Scientist: The starting design is a helical minibinder with this sequence: SRKLERAERFLSEAVRIAESGAYNEDELVEFLERGLRSAGVSEALSAKLREVFAEAIQQGEYEALEEEALSLVRAE

Its target is an Spx/MgsR family RNA polymerase-binding regulatory protein: MSITLYGIHNCDTCRKARRWLDEQGINHGWHDLRKDGLDDAMVNRWLDEIGSDKLINRRGPSWRKLTDKDKDRANEGDAAVFVANPTIIKRPVLNQNGTLRVGFQADDWTTLFKR

This is the structural model for those sequences.
């Protein structure tokens, strides 16, 4: 069983998700999008499985400051925009044995991990 | 104005505190509410600012937070 969380160190939702996994005794890998890297291949895989509609965090300051052109590029699935602006990616991204999900909700994860 | 300057200084300090990780989201929102009221910020603007901070903290997005918060205060 392989579980990896992708996110940003100071993201409150990421910290809550990691704490929840630790409290459940679920081992996981951690990948910081800034420190550990983000590239087109990663983003394209996430776009292919999740879709731009679900992957984009439209509530953050970085999204609100993007030009309309760059917002259009992100909505159309241009990985380069995500690589240049990693904070527009919803966090955390969960990879559970190759299946991808975004965001943390304790009730959802209780079901997902059969707790 | 002096009122604007007080609000700007408070917001810059609040961003620094949020970025440090010293407060969780709920604690920081309460801190903001008290500080913005003290600085004479309208309730409508205070509510907007608390929402902006909460969203940024959830996503760990501090680099753009200060600029957005100051822009909102300067627009009022």
């Amino acid at each position: 069983m392989s579980i990896t969380l992708y996110g940003i160190h100071n993201c409150d939702t990421c910290r809550k998700a990691r704490r929840w996994l630790d409290e459940q005794g679920i081992n996981h890998g951690w990948h910081d999008l800034r420190k550990d890297g983000l590239d087109d291949a990663m983003v394209n895989r996430w776009l292919d499985e999740i879709g731009s509609d679900k992957l984009i965090n439209r509530r953050g300051p970085s999204w609100r400051k993007l030009t309309d052109k760059d917002k259009d590029r992100a909505n159309e699935g241009d990985a380069a925009v995500f690589v240049a602006n990693p904070t527009i990616i919803k966090r955390p991204v969960l990879n559970q044995n190759g299946t991808l999900r975004v965001g943390f909700q304790a009730d959802d994860w209780t079901t997902l991990f059969k707790r | 104005s002096r009122k604007l300057e007080r609000a700007e200084r408070f917001l810059s300090e609040a961003v620094r505190i949020a970025e440090s990780g010293a407060y969780n989201e709920d604690e920081l929102v309460e801190f903001l509410e008290r500080g913005l009221r003290s600085a004479g910020v309208s309730e409508a603007l205070s509510a907007k600012l608390r929402e902006v901070f909460a969203e940024a903290i959830q996503q760990g997005e501090y680099e753009a937070l200060e600029e957005e918060a100051l822009s909102l205060v300067r627009a009022e």

How do they sit together?

Colleague: The binder's third and fourth helices make most of the contact. Its Ile57 and Gln58 form backbone hydrogen bonds with the target's Asp12 and Thr13, while its Gln59 and Glu61 hydrogen-bond to the target's Arg91 and Ser62. Nearby binder glutamates pair with the target's Arg34, Arg64 and Lys65. All structures and binding changes here are computed predictions, not measurements.

Scientist: What happens on changing the binder's glutamate 67 to glutamine? It forms a salt bridge with the target's Lys65.

Colleague: Predicted affinity falls sharply, and the variant has no reliable placement. Glutamine is similar in size but neutral, so the charge probably matters.

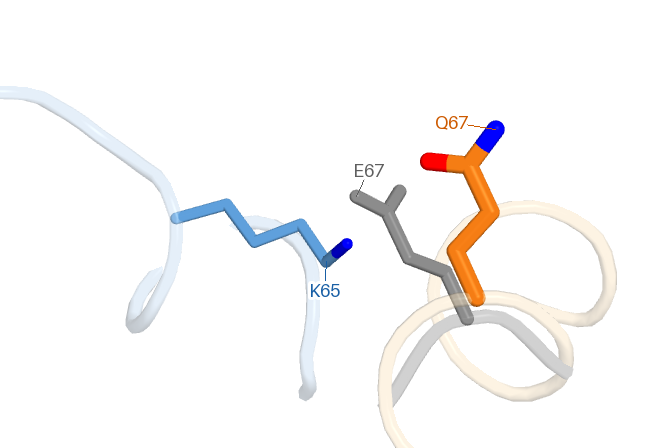
Glutamate 67 to glutamine near the target's Lys65, with the old side chain gray, the new one orange and target residues blue. In every panel, a dashed line is a polar contact in that particular model; some don't hold up in repeat predictions, and the text doesn't count them.

Scientist: And tyrosine 62 to valine? The tyrosine lies against the target's Asn10 and hydrogen-bonds to its backbone.

Colleague: The modelled interaction is about as strong as before. Valine makes no consistent target contact, and the binder's Glu55 and Ala56 lose their contacts with the target's Arg64 and Pro61. The tyrosine's interactions appear dispensable.

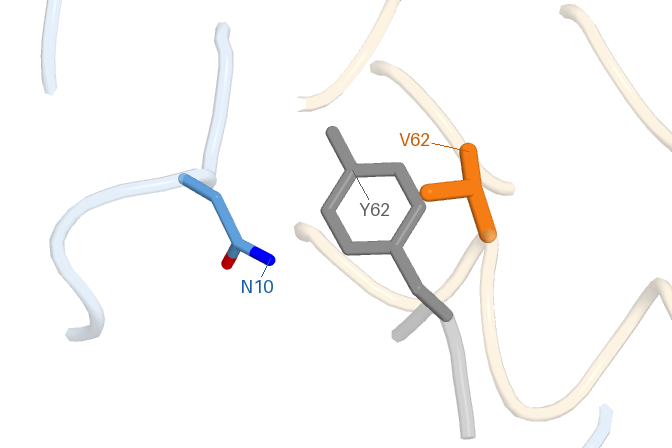
Tyrosine 62 to valine, with the target's Asn10.

Scientist: What about leucine 65 to methionine, where the leucine only grazes the target's Pro61?

Colleague: That is predicted to impair binding severely, leaving the pose uncertain. So slight a contact doesn't explain it, though leucine may support the binder's own packing.

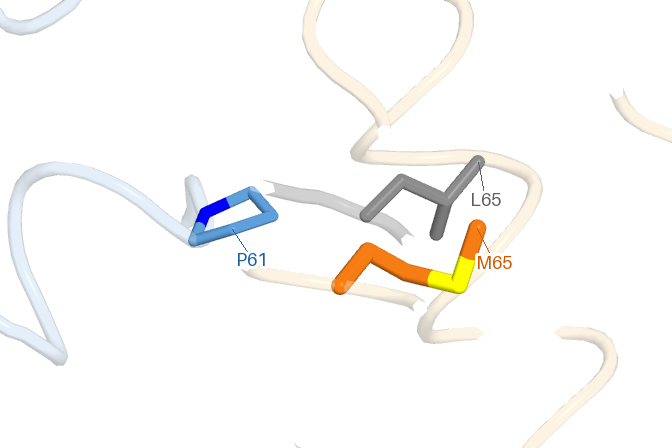
Leucine 65 to methionine near the target's Pro61, with the variant laid onto the earlier design's pose.

Scientist: Suppose we change tyrosine 62 to tryptophan, at that contact with the target's Asn10.

Colleague: Predicted affinity holds steady. Tryptophan keeps the packing and the hydrogen bond. The binder's Ala18 and Tyr23 gain hydrogen bonds to the target's Arg15, while its Glu55 and Ala56 lose the same contacts as with valine, perhaps an even trade.

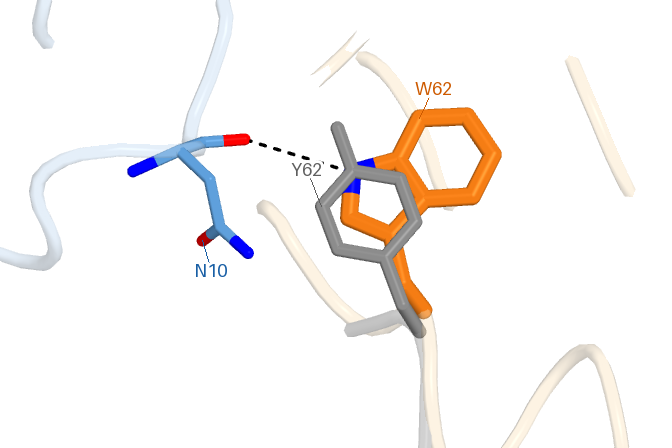
Tyrosine 62 to tryptophan, with the target's Asn10.

Scientist: How does glutamine 59 to arginine fare? The glutamine rests on the target's Asn57 and Arg91 and hydrogen-bonds to that arginine.

Colleague: The modelled interaction gets much weaker, with no trustworthy pose. A longer, positive side chain probably crowds the site and repels the target's Arg91.

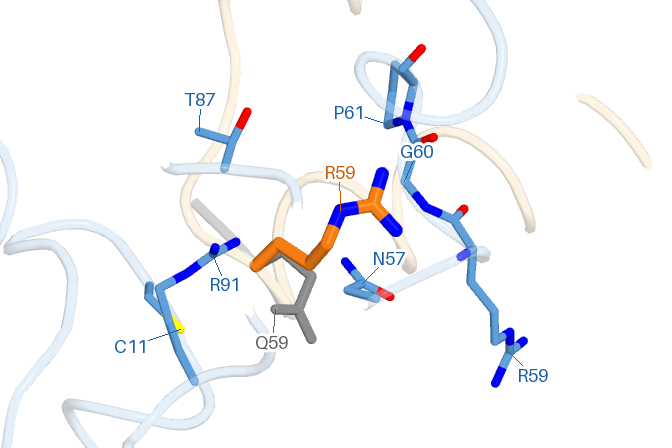
Glutamine 59 to arginine, laid onto the earlier design's pose, with target residues including Asn57, Arg59 and Arg91.

Scientist: The binder's Glu61 contacts the target's Gly60, Pro61, Ser62 and Thr87, hydrogen-bonding to the serine's side chain and backbone. What of glutamate 61 to leucine?

Colleague: Predicted affinity falls, and the placement becomes doubtful. Leucine cannot accept hydrogen bonds, so it likely leaves the target's Ser62 without a partner.

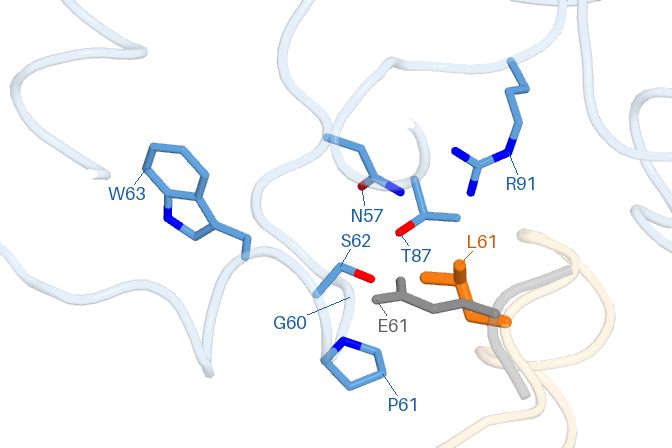
Glutamate 61 to leucine, with target residues including Gly60, Pro61, Ser62 and Thr87.

Scientist: And glutamate 63 to tryptophan, where the glutamate pairs with the target's Arg34?

Colleague: The change is predicted to impair binding greatly, and no dependable pose emerges. The lost salt bridge, the added bulk or both could be responsible.

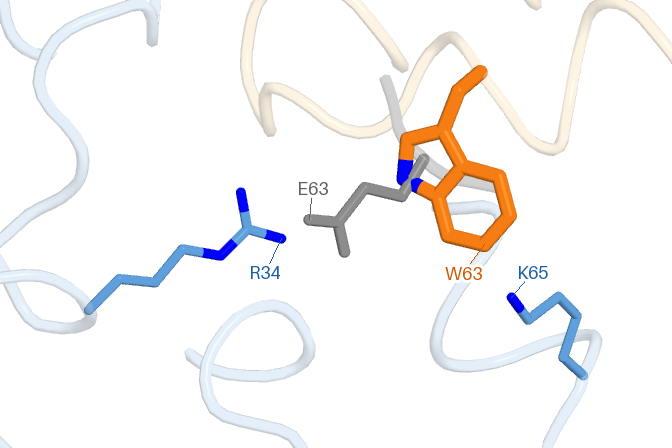
Glutamate 63 to tryptophan, with the target's Arg34 and Lys65.

Scientist: The binder's Val52 hardly reaches the target's Arg64. What does valine 52 to phenylalanine do?

Colleague: Predicted affinity rises substantially, making this the best design so far. The ring packs against that arginine, plausibly because an aromatic face suits its flat, positive end. The binder's Ala18 gains a backbone hydrogen bond to the target's Arg15, and its Tyr23 bonds to the target's Asp12 and Arg15. Meanwhile, the binder's Glu55, Ala56 and Glu61 give up contacts with the target's Arg64, Pro61 and Gly60, respectively.

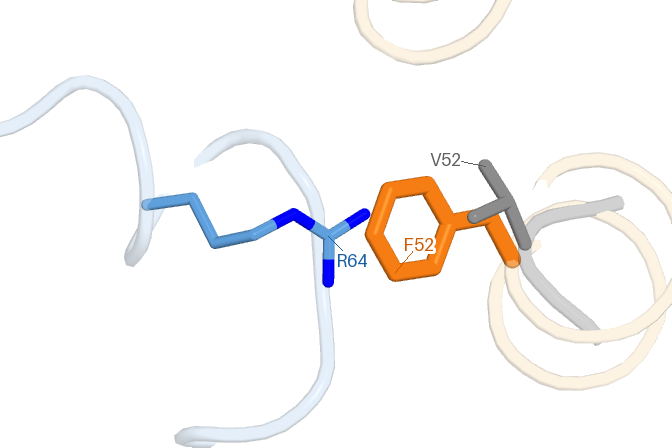
Valine 52 to phenylalanine, with the target's Arg64.

Scientist: Keeping Phe52, what about glutamine 58 to leucine? Both its backbone and its side chain hydrogen-bond to the target's Thr13.

Colleague: The modelled interaction gets weaker. The backbone bonds survive but the side-chain bond goes, suggesting that the amide contributes in its own right.

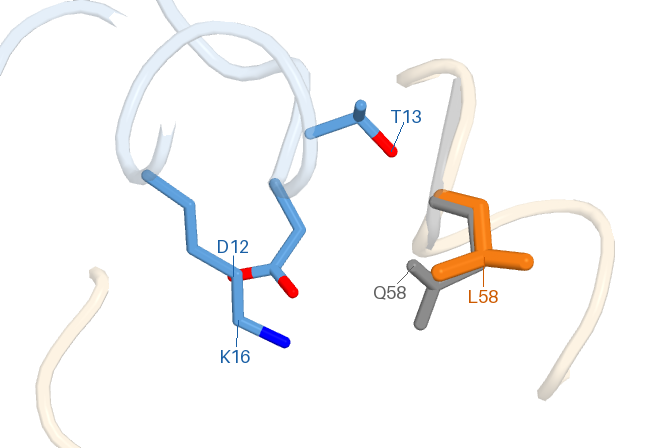
Glutamine 58 to leucine, with the target's Asp12, Thr13 and Lys16.

Scientist: And phenylalanine 52 to leucine, replacing the ring on the target's Arg64?

Colleague: Predicted affinity drops steeply. Leucine only brushes the arginine, as valine does, and the binder's Ala18 and Tyr23 lose their bonds to the target's Arg15. Being hydrophobic seems insufficient without the ring's reach or flat face.

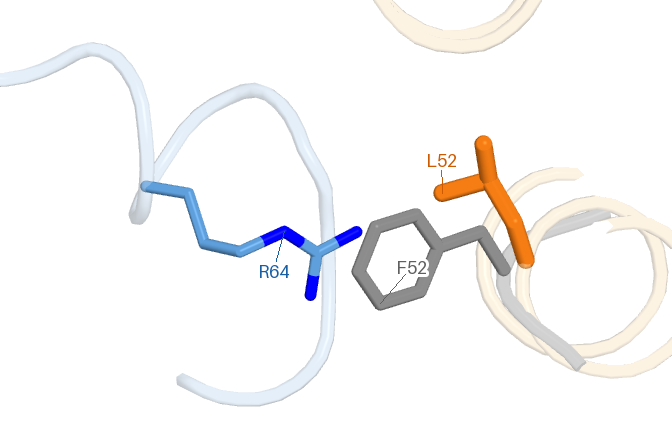
Phenylalanine 52 to leucine, with the target's Arg64.

Scientist: The binder's Tyr62 still packs and hydrogen-bonds at the target's Asn10. What about tyrosine 62 to phenylalanine?

Colleague: Predicted binding is essentially unchanged, so tyrosine stays. The packing remains without the hydrogen bond, implying that the hydroxyl adds little.

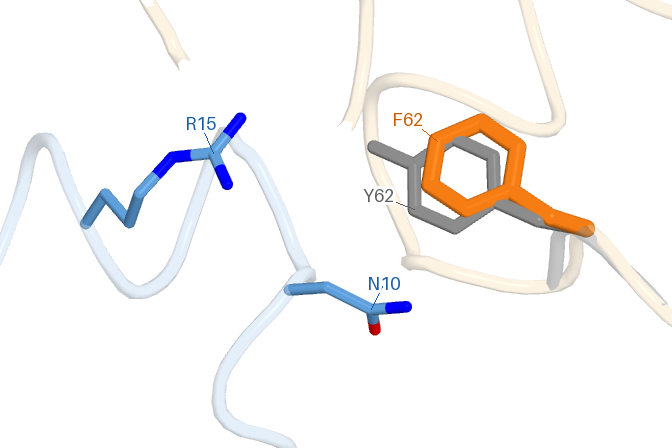
Tyrosine 62 to phenylalanine, with the target's Asn10 and Arg15.

Scientist: The binder's Glu55 now lies along the target's Arg59 and forms a salt bridge with it. What follows from glutamate 55 to tyrosine?

Colleague: The modelled interaction weakens markedly. Tyrosine packs against the target's Arg59 and Gly60 and hydrogen-bonds to its Asn57, but the salt bridge is gone. Contacts also shift around the binder's Ala18, Glu19, Tyr23 and Glu25. This arginine seems better served by an opposite charge than by a ring.

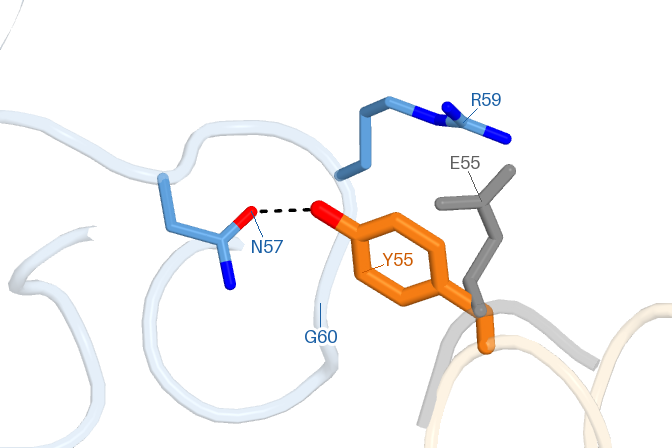
Glutamate 55 to tyrosine, with the target's Asn57, Arg59 and Gly60.

Scientist: What about glutamate 68 to arginine? The glutamate rests against the target's Arg64 in a salt bridge.

Colleague: It is predicted to impair binding heavily, and the pose is unresolved. Reversing the charge presumably turns attraction into repulsion.

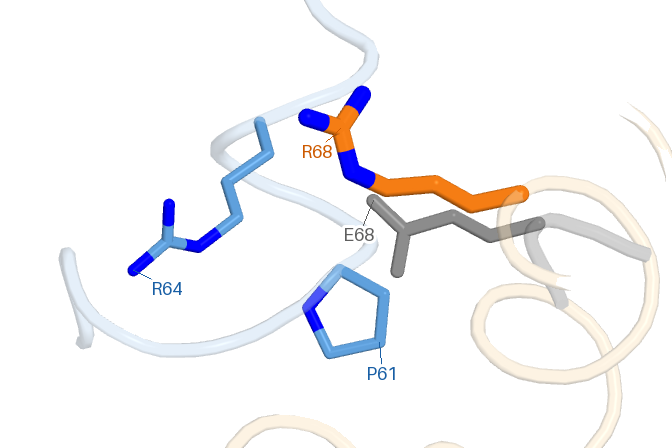
Glutamate 68 to arginine, with the target's Pro61 and Arg64.

Scientist: And tyrosine 62 to histidine, at the packing and hydrogen bond with the target's Asn10?

Colleague: This is predicted to improve binding, so the variant with Phe52 and His62 becomes the best design so far. Histidine keeps the packing but not the hydrogen bond, and the binder's Tyr23 loses its bond to the target's Arg15. A compact polar ring may suit the spot, but the contacts don't explain the gain.

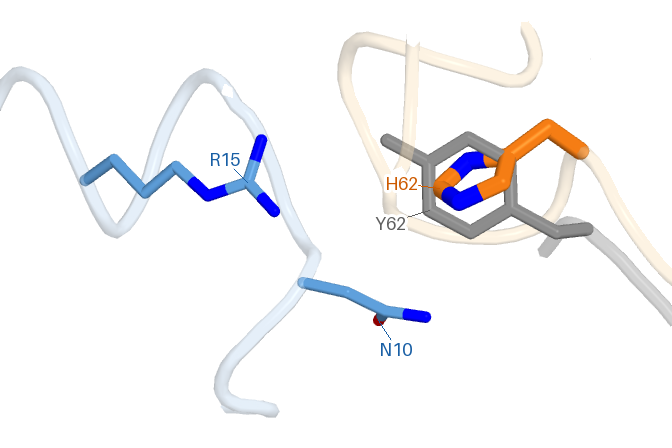
Tyrosine 62 to histidine, with the target's Asn10 and Arg15.

Scientist: From there, how does histidine 62 to glutamate alter that packing on the target's Asn10?

Colleague: Predicted affinity declines. Glutamate scarcely touches the asparagine, and the binder's Glu19 loses its contacts with the target's Asn10 and Arg15. Another negative charge may unsettle that glutamate.

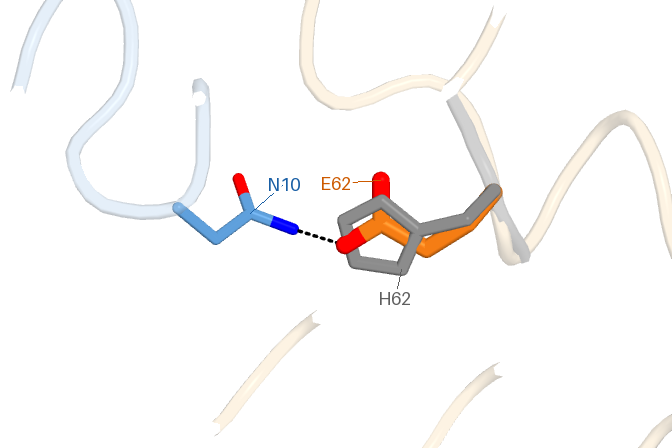
Histidine 62 to glutamate, with the target's Asn10.

Scientist: The binder's Gly60 sits in a loop, lightly touching the target's Asn10, Cys11 and Arg91. What about glycine 60 to glutamine?

Colleague: The modelled interaction gets far weaker, with no convincing placement. There may be no room for a side chain, or the turn may need backbone angles that glycine adopts most easily.

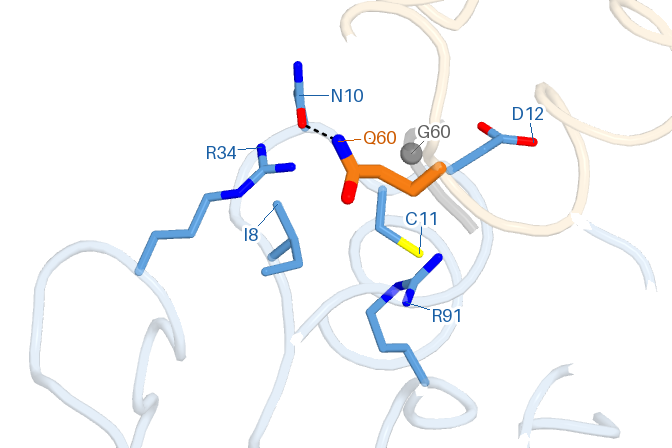
Glycine 60 to glutamine, with target residues including Asn10, Cys11 and Arg91.

Scientist: And histidine 62 to asparagine, where the ring rests on the target's Asn10?

Colleague: Predicted affinity falls a long way, and the pose is uncertain. Polarity alone evidently doesn't reproduce histidine's effect. Losing the ring can't be the whole explanation either, since valine matches tyrosine in the starting design.

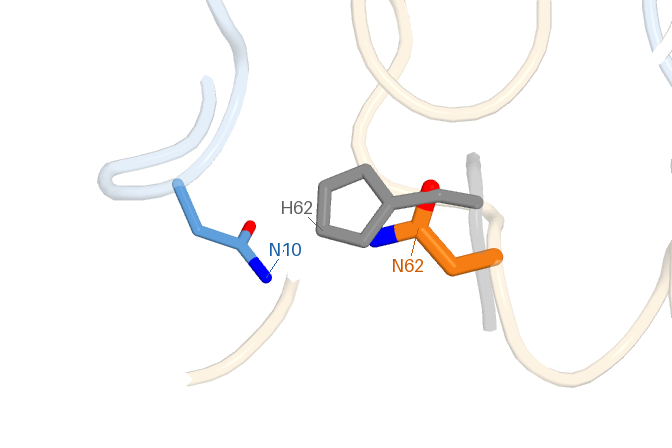
Histidine 62 to asparagine, with the target's Asn10.

Scientist: What of glutamate 19 to aspartate? The glutamate packs on and hydrogen-bonds to the target's Asn10, and its backbone bonds to the target's Arg15.

Colleague: Modelled binding stays about level, so glutamate is retained. Aspartate loses the packing but keeps the hydrogen bonds, and the binder's His62 gains a bond to the target's Asn10. Either length appears workable.

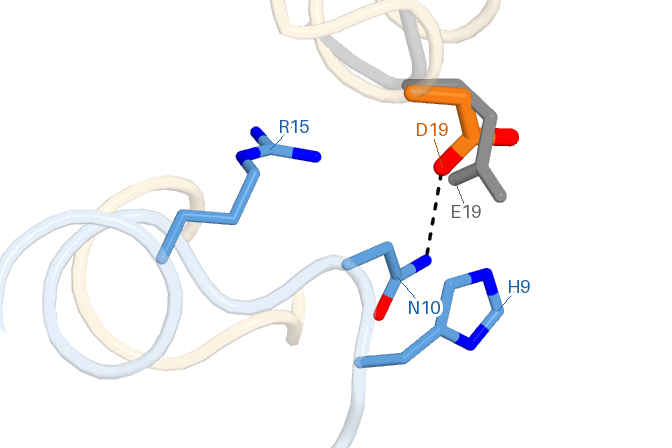
Glutamate 19 to aspartate, with the target's His9, Asn10 and Arg15.

Scientist: And alanine 18 to serine, where the alanine's backbone hydrogen-bonds to the target's Arg15?

Colleague: That is predicted to impair binding. The binder's Ser18 and Glu19 both lack the backbone bonds to that arginine, although its Gln58 gains one to the target's Asp12. Serine favors helices less than alanine does, so it may shift this stretch of backbone.

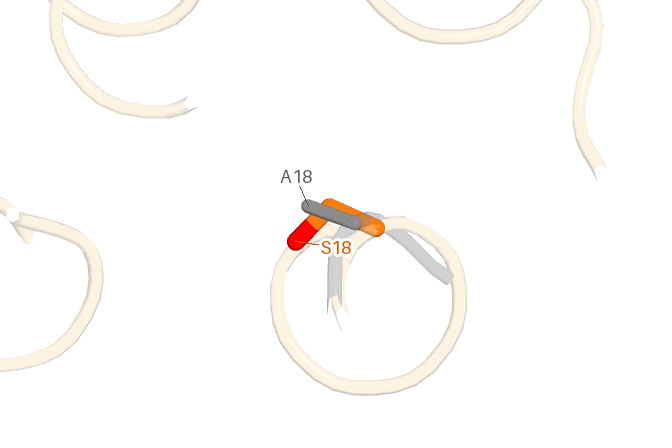
Alanine 18 to serine, with no target residue close enough to be drawn.

Scientist: Which design is best overall?

Colleague: The one carrying valine 52 to phenylalanine and tyrosine 62 to histidine. It has a confidently modelled interface and far stronger predicted binding than the start. Its sequence is: SRKLERAERFLSEAVRIAESGAYNEDELVEFLERGLRSAGVSEALSAKLREFFAEAIQQGEHEALEEEALSLVRAE

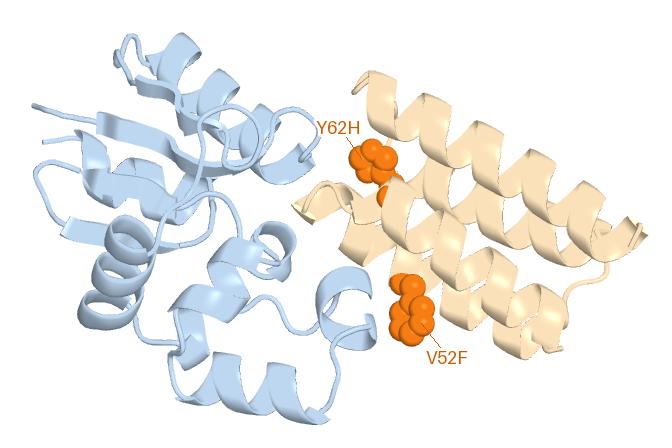
The whole final complex, with the target pale blue, the binder pale orange and the side chains that differ from the start as orange spheres.

Scientist: So what does this target want from a binder?

Colleague: The predictions favor hydrogen-bonding side chains at the center, with acidic ones around them. That means binder Gln58 at the target's Thr13, binder Gln59 at its Arg91 and binder Glu61 at its Ser62, with the backbone of binder Ile57 meeting its Asp12. Binder Glu55 and Glu68 pair with the target's Arg59 and Arg64. Binder Glu63 and Glu67 also look worth keeping, though their salt bridges are tested only in the starting design and aren't evident in the final one.

Of the residues tried, the predictions prefer phenylalanine at binder position 52, against the target's Arg64, and histidine at binder position 62, against its Asn10. They also favor keeping the binder's Ala18, Gly60 and Leu65, while its position 19 accepts either acid.

They argue against positive charges facing the target's arginines, leucine in place of the central hydrogen-bonding residues, bulky rings in place of the salt-bridging glutamates, and glutamate or asparagine in place of the binder's His62.